Student: The target is the Peptidase A2 domain-containing protein from Myxococcota.

Target sequence: METSAGRDVLHRARRHTVADCRHAGLRARVRRRFSHAFEPPAPVVPVRLGAPGGHESAALDGKIDTGADLCGIPERLVIELDLPPIRNVRAVGFAGSARDVVVYRVDVEIDGLVFPRVEALAVDRTYALLGRNLLRVLVVRLDGPREWLDLRRPRIKT

Starting binder: MDEEFKKIQANDEDADKLSDLAQSYLLRWLFAKVKGEENSKEAISNLFKYDAILQIFREFGTDEQIKEFKEKSRKHYRELMEIKKKQ

This is the structural model for those sequences.
Amino acid sequence: METSAGRDVLHRARRHTVADCRHAGLRARVRRRFSHAFEPPAPVVPVRLGAPGGHESAALDGKIDTGADLCGIPERLVIELDLPPIRNVRAVGFAGSARDVVVYRVDVEIDGLVFPRVEALAVDRTYALLGRNLLRVLVVRLDGPREWLDLRRPRIKT
Amino acid sequence: MDEEFKKIQANDEDADKLSDLAQSYLLRWLFAKVKGEENSKEAISNLFKYDAILQIFREFGTDEQIKEFKEKSRKHYRELMEIKKKQ
Repeated sequence: METSAGRDVLHRARRHTVADCRHAGLRARVRRRFSHAFEPPAPVVPVRLGAPGGHESAALDGKIDTGADLCGIPERLVIELDLPPIRNVRAVGFAGSARDVVVYRVDVEIDGLVFPRVEALAVDRTYALLGRNLLRVLVVRLDGPREWLDLRRPRIKT
Repeated sequence: MDEEFKKIQANDEDADKLSDLAQSYLLRWLFAKVKGEENSKEAISNLFKYDAILQIFREFGTDEQIKEFKEKSRKHYRELMEIKKKQ
């Protein structure tokens, strides 16, 4: 049994949980190793997805994707969670001329912090893509050699 | 308008008819998706029509009516996606 490592994790989790009511939301930080469920290992955080105003949610992996303009949601969850389509946008430069693509609205929860009314596309993946429309309100650090990711909210100077 | 929607809740036969209409819109979108045409103007229109009726059920349906509606939607989705996988 790795008692010291377990003790450290429990100590941090307990402090984080107890301190995380309202003030930890301002200082909430997700620190995780890259997920080895991906090859190569990927910066992944657990997320929960739900329709705005809905009662149902789904837990899944959310992969950090700085190359995506909008978040991506597994298409099956669009139906399962009743995610509302809000508009179509015209994509240009793909095979042929422009085509319409539907944008959906979804609430995204990361570490107990809810990001409401995030815009997302349906994707053919089992995990969510966390795109720049969400990442733009976070500080993201990726340490490749140590395989660590660090997500936090920026401090708001008043 | 709210009282008109409340009348929908009061009758299982009318709720079934409204559910069938919504499911027909969903199926049209799903059939388009099987053909790779889910982003056509017509397919997108059907998706929005389906969603509008779904929101009526979420606002005014009984828990049982909503559960049955969603189960039908999920069943249709699974069945059509199996057809797409075989293509």

All structures and binding effects discussed here are inferred by computation, not observed in experiments.

What do the binder substitutions Leu47→Val, Asp51→Glu and Arg58→Asn do?

Tutor: All lie in binder helix 3. Leu47 rests on target Pro85, Val102 and Tyr104, Asp51 meets Pro85, and Arg58 grazes target Asp82 and the stretch from Ala51 to Gly54. Computed binding goes down sharply, and no reliable pose emerges. Valine may be too short for leucine's hydrophobic patch, though its effect is not isolated.

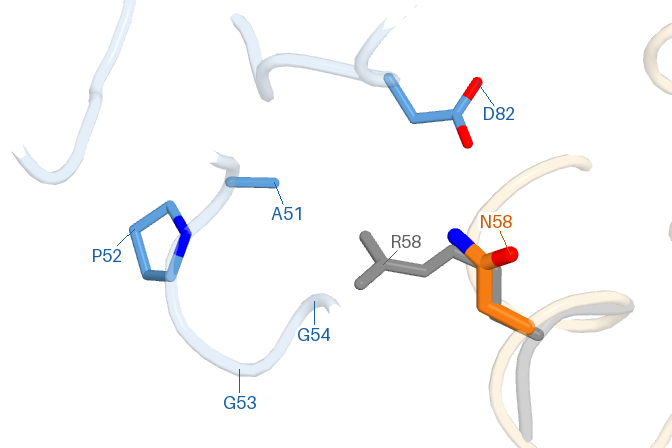
Arg58→Asn overlaid on the starting pose near target Asp82, with the old side chain gray, the new one orange and target residues blue. Throughout, dashed lines are the polar contacts of just the one model drawn; the text follows the consensus of the predictions, so the two can differ.

Student: What about Phe48→Gln, Gln55→His and Tyr77→His?

Tutor: Phe48 covers target Pro85, Ile86 and Arg87, Gln55 has no stable partner, and Tyr77, in helix 4, lies against target Arg76 and Ile79. The calculation strongly disfavors this design. Its placement is uncertain, perhaps because both aromatic contacts give way to smaller, more polar groups.

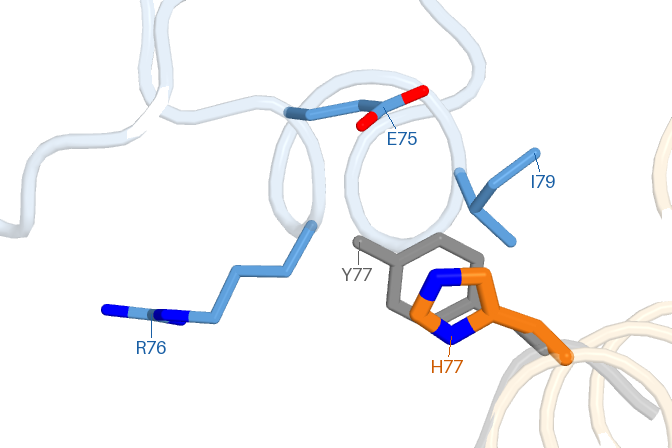
Tyr77→His overlaid on the starting pose near target Arg76 and Ile79.

Student: And Ile44→Glu, Arg58→Gln and Lys70→Glu?

Tutor: Ile44 touches target Asn88, Asp100 and Val102, while Lys70 forms a salt bridge with target Asp82, which Arg58 brushes. These substitutions are expected to reduce affinity greatly, leaving no dependable pose. The new carboxylates plausibly repel those aspartates.

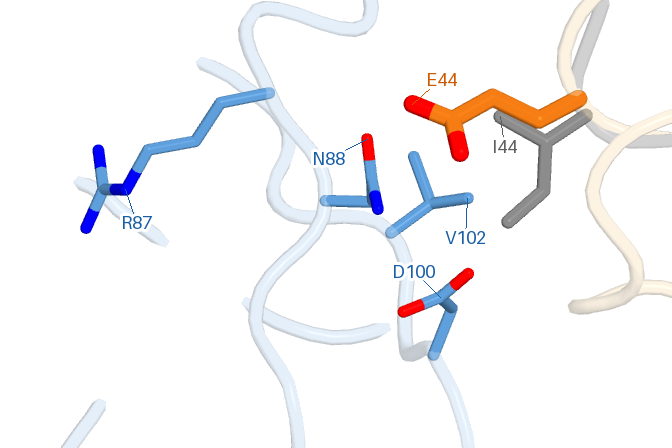
Ile44→Glu overlaid on the starting pose near target Asp100 and Val102.

Student: How do Arg58→Gln, Ser73→Val and Tyr77→Asp fare?

Tutor: Arg58 skims target Asp82, Ser73 skims target Ile79, and Tyr77 leans on Ile79 and target Arg76. The set is predicted to destabilize the complex severely. The contacts are unresolved, but aspartate seems a poor replacement for a ring lying against isoleucine.

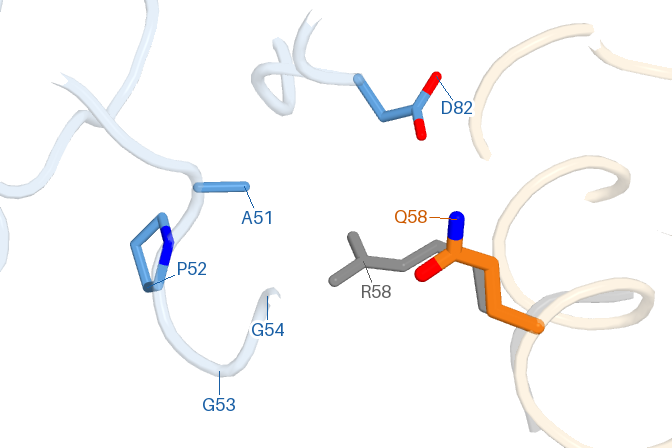
Arg58→Gln overlaid on the starting pose near target Gly54 and Asp82.

Student: What happens with Lys33→Ala, Arg58→Lys and Ile66→Thr?

Tutor: Lys33, in helix 2, makes a salt bridge with target Glu75, Arg58 grazes target Asp82, and Ile66 has no lasting contact. Computed binding is about unchanged, so the starting design stays. The bridge disappears and Lys58 still brushes Asp82. Binder Trp29 and Asn39 gain contact with target Ile79 and Val101, respectively, so the bridge appears dispensable or compensated.

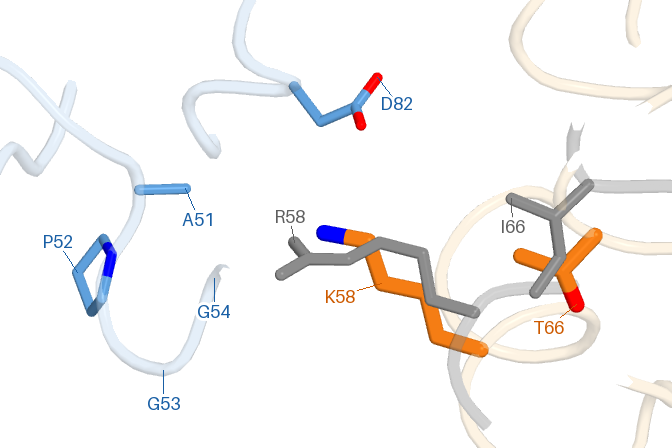
Arg58→Lys and Ile66→Thr, shown with target Gly54 and Asp82.

Student: What of Phe48→Gln, Leu54→Tyr and Tyr77→Trp?

Tutor: Phe48 lies along target Pro85 through Arg87, Leu54 against target Asp82, and Tyr77 against target Arg76 and Ile79. This design is heavily disfavored by the calculation and has no clear pose. Lost packing at position 48 or crowding by the larger rings could be responsible.

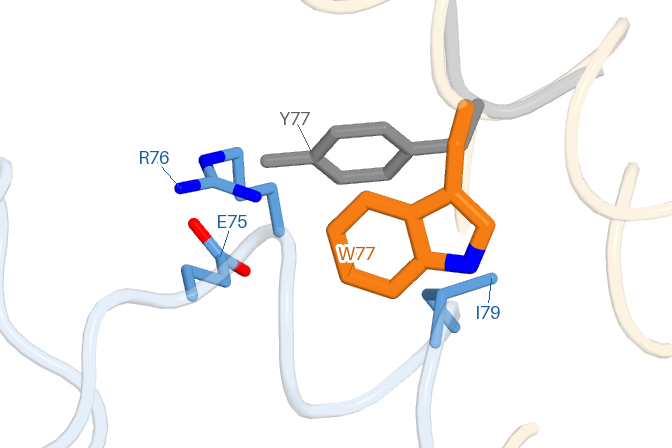
Tyr77→Trp overlaid on the starting pose near target Arg76 and Ile79.

Student: And Lys33→Arg, Ile44→Val and Arg58→Asn?

Tutor: Lys33 pairs with target Glu75, Ile44 meets target Asn88, Asp100 and Val102, and Arg58 lightly touches target Asp82. Computed binding goes down, and the placement is unreliable. Arginine preserves the charge at position 33, so the shorter side chains at 44 and 58 are likelier causes.

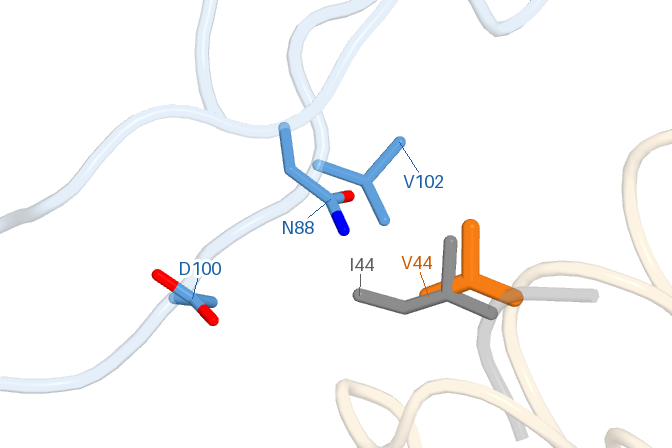
Ile44→Val, shown with target Asn88, Asp100 and Val102.

Student: What follows from Phe48→Ile, Asp51→Ala and Tyr77→Trp?

Tutor: Phe48 and Asp51 share target Pro85, and Tyr77 contacts target Arg76 and Ile79. The combination is expected to reduce affinity substantially. No trustworthy pose remains, possibly because the smaller residues leave the proline poorly covered.

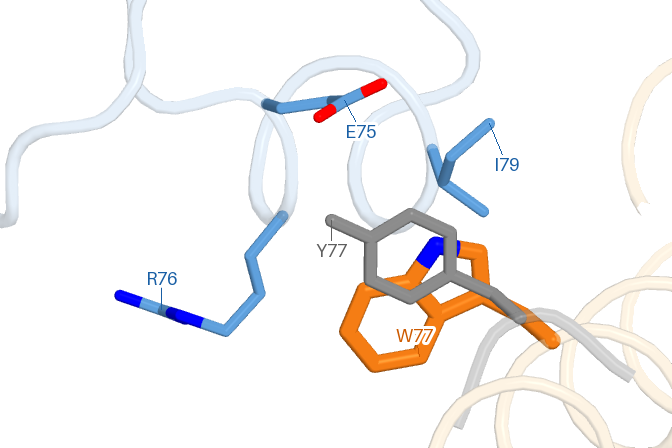
Tyr77→Trp, shown with target Glu75, Arg76 and Ile79.

Student: How about Lys33→Ala, Asp51→Phe and Lys72→Gln?

Tutor: Lys33 bridges to target Glu75, Asp51 touches only target Pro85, and Lys72 has no regular partner. Computed binding goes up sharply, making this the best design so far, and all three substitutions carry forward.

Phe51 spreads across target Val78, Asp82, Leu83, Pro84 and Pro85, while binder Leu26 and Trp29 reach target Ile79. Ala33 and Gln72 make no stable contact, and Ala33 also appears in the earlier neutral design. The likeliest cause is therefore the ring, which replaces a charge on a largely nonpolar surface.

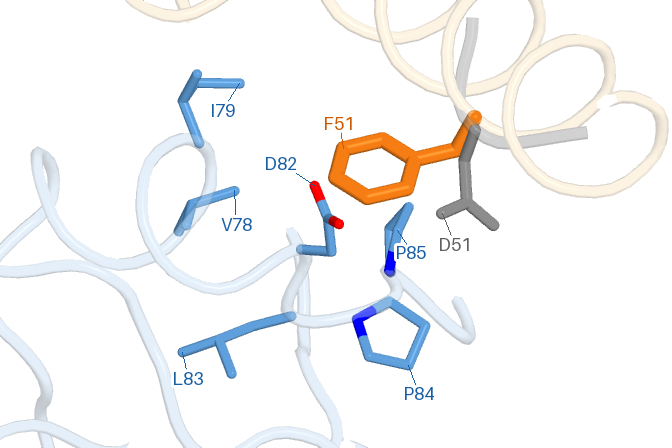
Asp51→Phe, shown with target Val78, Leu83, Pro84 and Pro85.

Student: From there, what do Leu26→Tyr, Tyr50→Ile and Phe51→Ala do?

Tutor: Leu26 presses on target Ile79, Tyr50 grazes it, and Phe51 covers the patch around target Leu83. They are predicted to destabilize the complex greatly, with no settled pose. Alanine's methyl group probably leaves most of that patch bare.

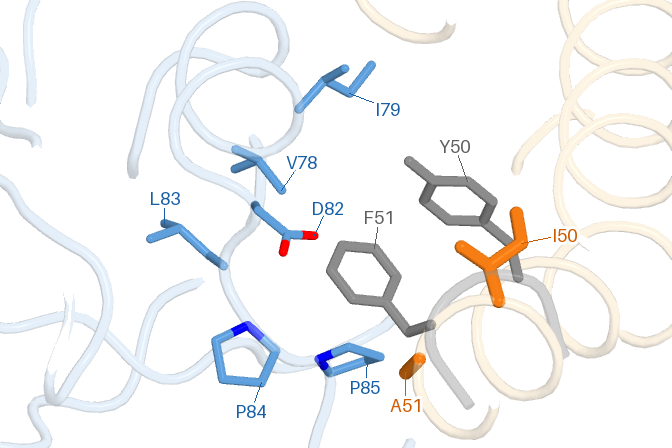
Phe51→Ala and Tyr50→Ile, shown with target Ile79, Leu83 and Pro85.

Student: And Asn39→Arg, Ile44→Met and Leu47→Met?

Tutor: Asn39, in a binder loop, touches target Asp100 and Val101. Ile44 meets target Asn88 and Val102, and Leu47 meets target Val102 and Tyr104. The calculation strongly disfavors the design and cannot place it reliably. Longer, more flexible side chains may fit these target strands poorly.

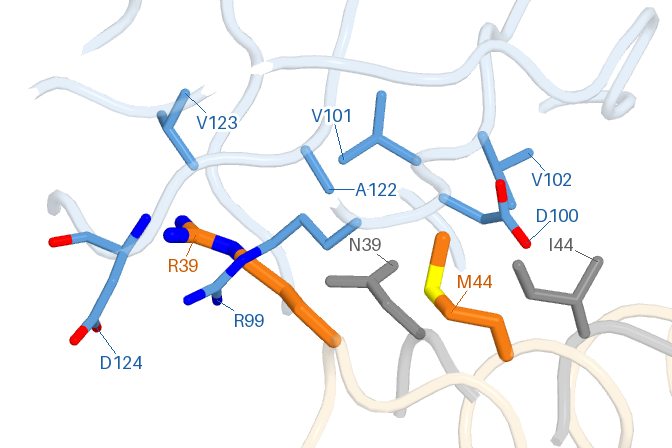
Asn39→Arg and Ile44→Met, shown with target Asp100, Val101 and Val102.

Student: What about Lys41→Asn, Phe48→Trp and Phe51→Val?

Tutor: Lys41 brushes target Asp100, Phe48 contacts target Pro85 through Arg87 and Val102, and Phe51 lies over target Leu83 and its neighbors. Computed binding drops steeply, and the pose is uncertain. Valine is hydrophobic but may lack the necessary reach, while tryptophan may be too bulky.

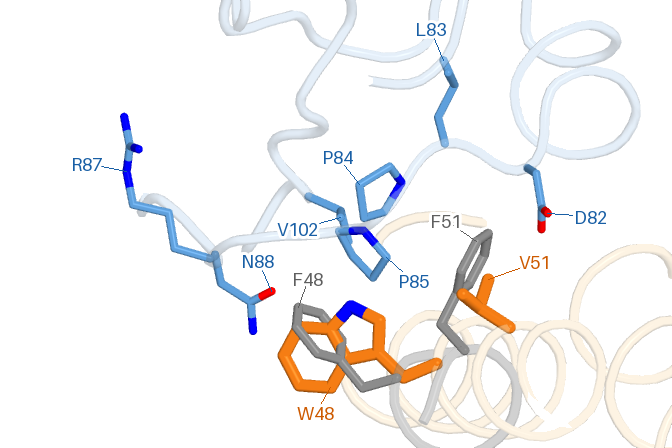
Phe48→Trp and Phe51→Val, shown with target Pro85, Arg87 and Val102.

Student: How do Phe51→His, Asp63→Glu and Gln72→Lys compare?

Tutor: Of these, only Phe51 steadily touches the target, at Val78 and Asp82 through Pro85. The design is expected to reduce affinity greatly. His51 hydrogen-bonds to the backbone of target Leu83 and retains Pro85, but loses the remaining packing. Glu63 and Lys72 make no stable contact, which suggests that a hydrogen bond cannot replace broad nonpolar coverage here.

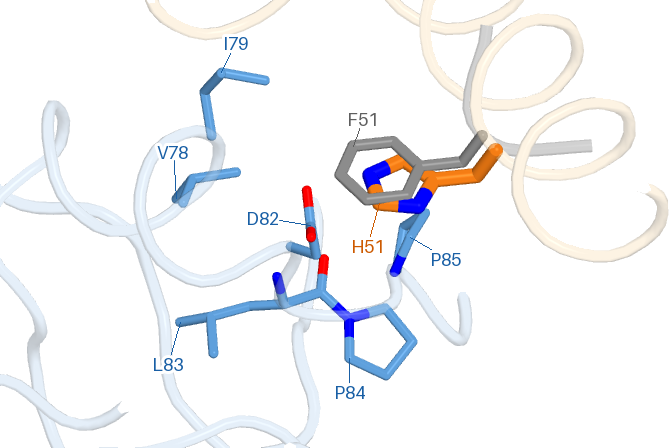
Phe51→His, shown with target Val78, Leu83 and Pro85.

Student: What comes of Leu26→Ile, Leu47→His and Arg58→Ala?

Tutor: Leu26 meets target Ile79, Leu47 meets target Val102 and Tyr104, and Arg58 now has a salt bridge with target Asp82. The complex is predicted to be much less stable, without a clear pose. Removing that bridge and putting a polar ring on a hydrophobic patch could both contribute.

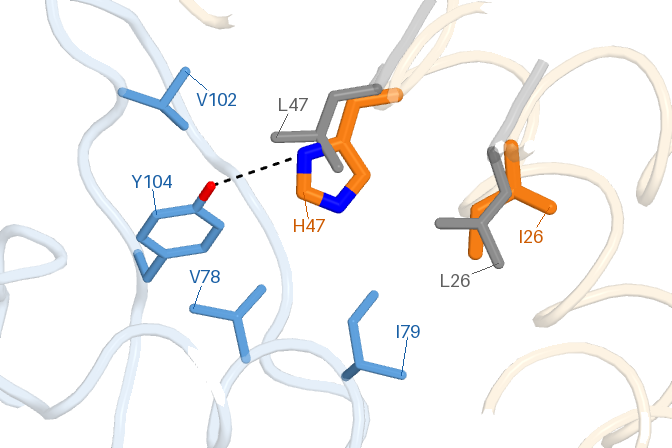
Leu47→His and Leu26→Ile, shown with target Ile79, Val102 and Tyr104.

Student: And Ala22→Gly, Ala43→Gly and Ile44→Phe?

Tutor: Neither alanine holds a target contact, while Ile44 touches target Asn88 and Val102. The calculation favors this design, which becomes the best design so far with all three substitutions kept.

Phe44 retains those partners and adds target Pro85 and Arg87. Binder Asn39 gains a backbone hydrogen bond to target Asn88, binder Leu47 shifts from Val102 to Pro85, and binder Phe48 releases target Pro85 and Ile86. The larger ring probably spans this surface better, although the glycines may assist the rearrangement.

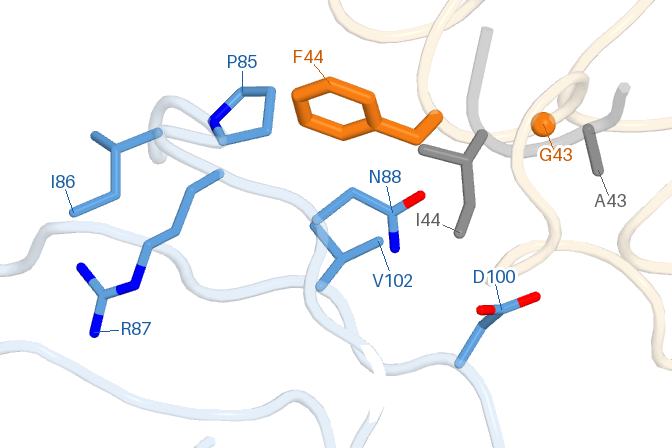
Ile44→Phe and Ala43→Gly, shown with target Pro85, Arg87, Asn88 and Val102.

Student: On that design, what do Phe44→Ile, Tyr50→His and Arg58→Met do?

Tutor: Phe44 has the contacts just described, Tyr50 skims target Ile79 and Asp82, and Arg58 pairs with Asp82. Computed binding goes far down, and no reliable pose remains. Isoleucine is tolerated at position 44 in earlier designs, so the lost charge or the histidine may add to the cost of removing the ring.

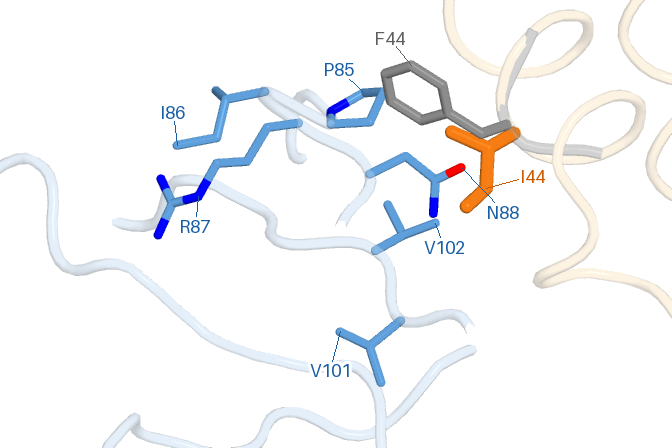
Phe44→Ile overlaid on the earlier pose near target Pro85, Asn88 and Val102.

Student: What about Lys41→Gly, Arg74→Pro and Tyr77→Asp?

Tutor: Lys41 grazes target Asn88 and Asp100. Arg74 forms a salt bridge with target Glu56 and a hydrogen bond to the backbone of target Glu80. Tyr77 lies on target Arg76 and Ile79, hydrogen-bonding to the former's backbone. The design is strongly disfavored by the calculation, with uncertain placement. Those interactions are probably lost, and proline may also distort helix 4.

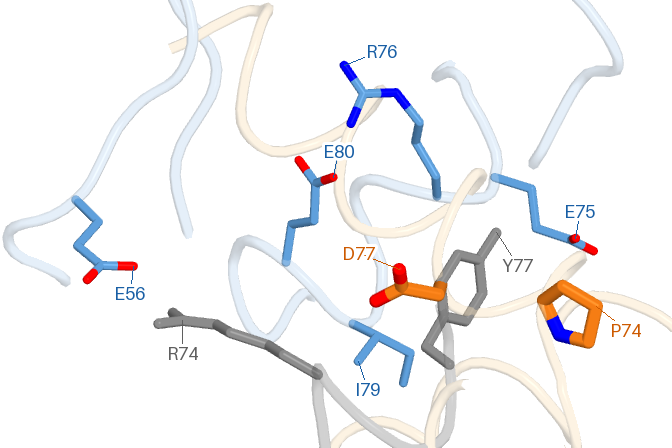
Tyr77→Asp and Arg74→Pro overlaid on the earlier pose near target Glu56, Arg76 and Glu80.

Student: And Phe44→Tyr, Tyr50→Leu and Phe51→Lys?

Tutor: Phe44 and Phe51 cover patches that meet at target Pro85, and Tyr50 brushes target Ile79 and Asp82. The substitutions are expected to reduce affinity sharply. The new contacts are unclear, but burying lysine's charge on a nonpolar patch is a plausible cause.

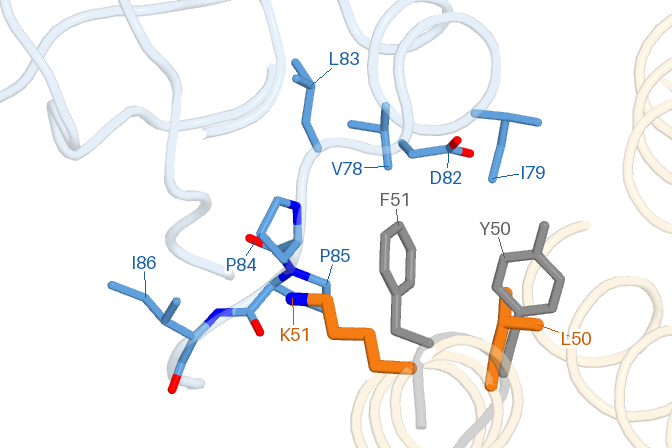
Phe51→Lys and Tyr50→Leu overlaid on the earlier pose near target Val78, Leu83 and Pro85.

Student: Which design is best overall?

Tutor: The one carrying Ala22→Gly, Lys33→Ala, Ala43→Gly, Ile44→Phe, Asp51→Phe and Lys72→Gln. Its interface is confidently modelled, and its predicted binding is far better than the starting design's.

Final sequence: MDEEFKKIQANDEDADKLSDLGQSYLLRWLFAAVKGEENSKEGFSNLFKYFAILQIFREFGTDEQIKEFKEQSRKHYRELMEIKKKQ

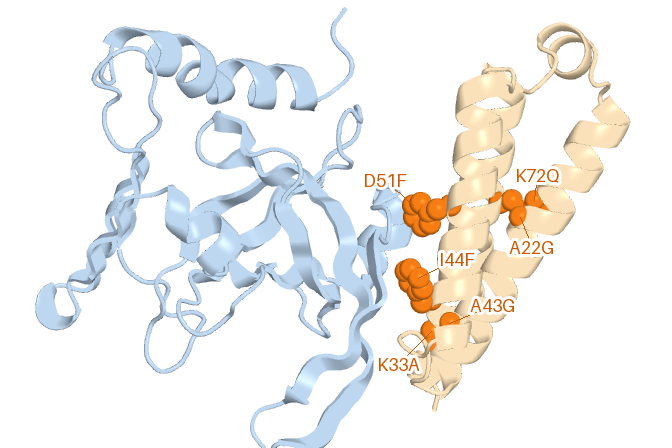
The final complex, with the target pale blue, the binder pale orange and side chains that differ from the start as orange spheres.

Student: What does this target want from a binder?

Tutor: The predictions favor phenylalanine at binder position 51, over target Val78 and the loop from Asp82 to Pro85, and another at 44, against target Pro85, Arg87, Asn88 and Val102. Supporting nonpolar contact comes from binder Leu47 on target Pro85 and Tyr104, and from binder Leu26, Trp29 and Tyr77 around target Ile79. The favored design also keeps positive charges at 58 and 70 for target Asp82, and at 74 for target Glu56, whereas the charge at 33 appears optional.

The predictions argue against small or polar residues at 51, acidic ones at 44, 70 or 77, and proline at 74. Every design replacing binder Leu47, Phe48 or Tyr77 is also disfavored. Because the substitutions come in groups, each preference for a single position remains an inference.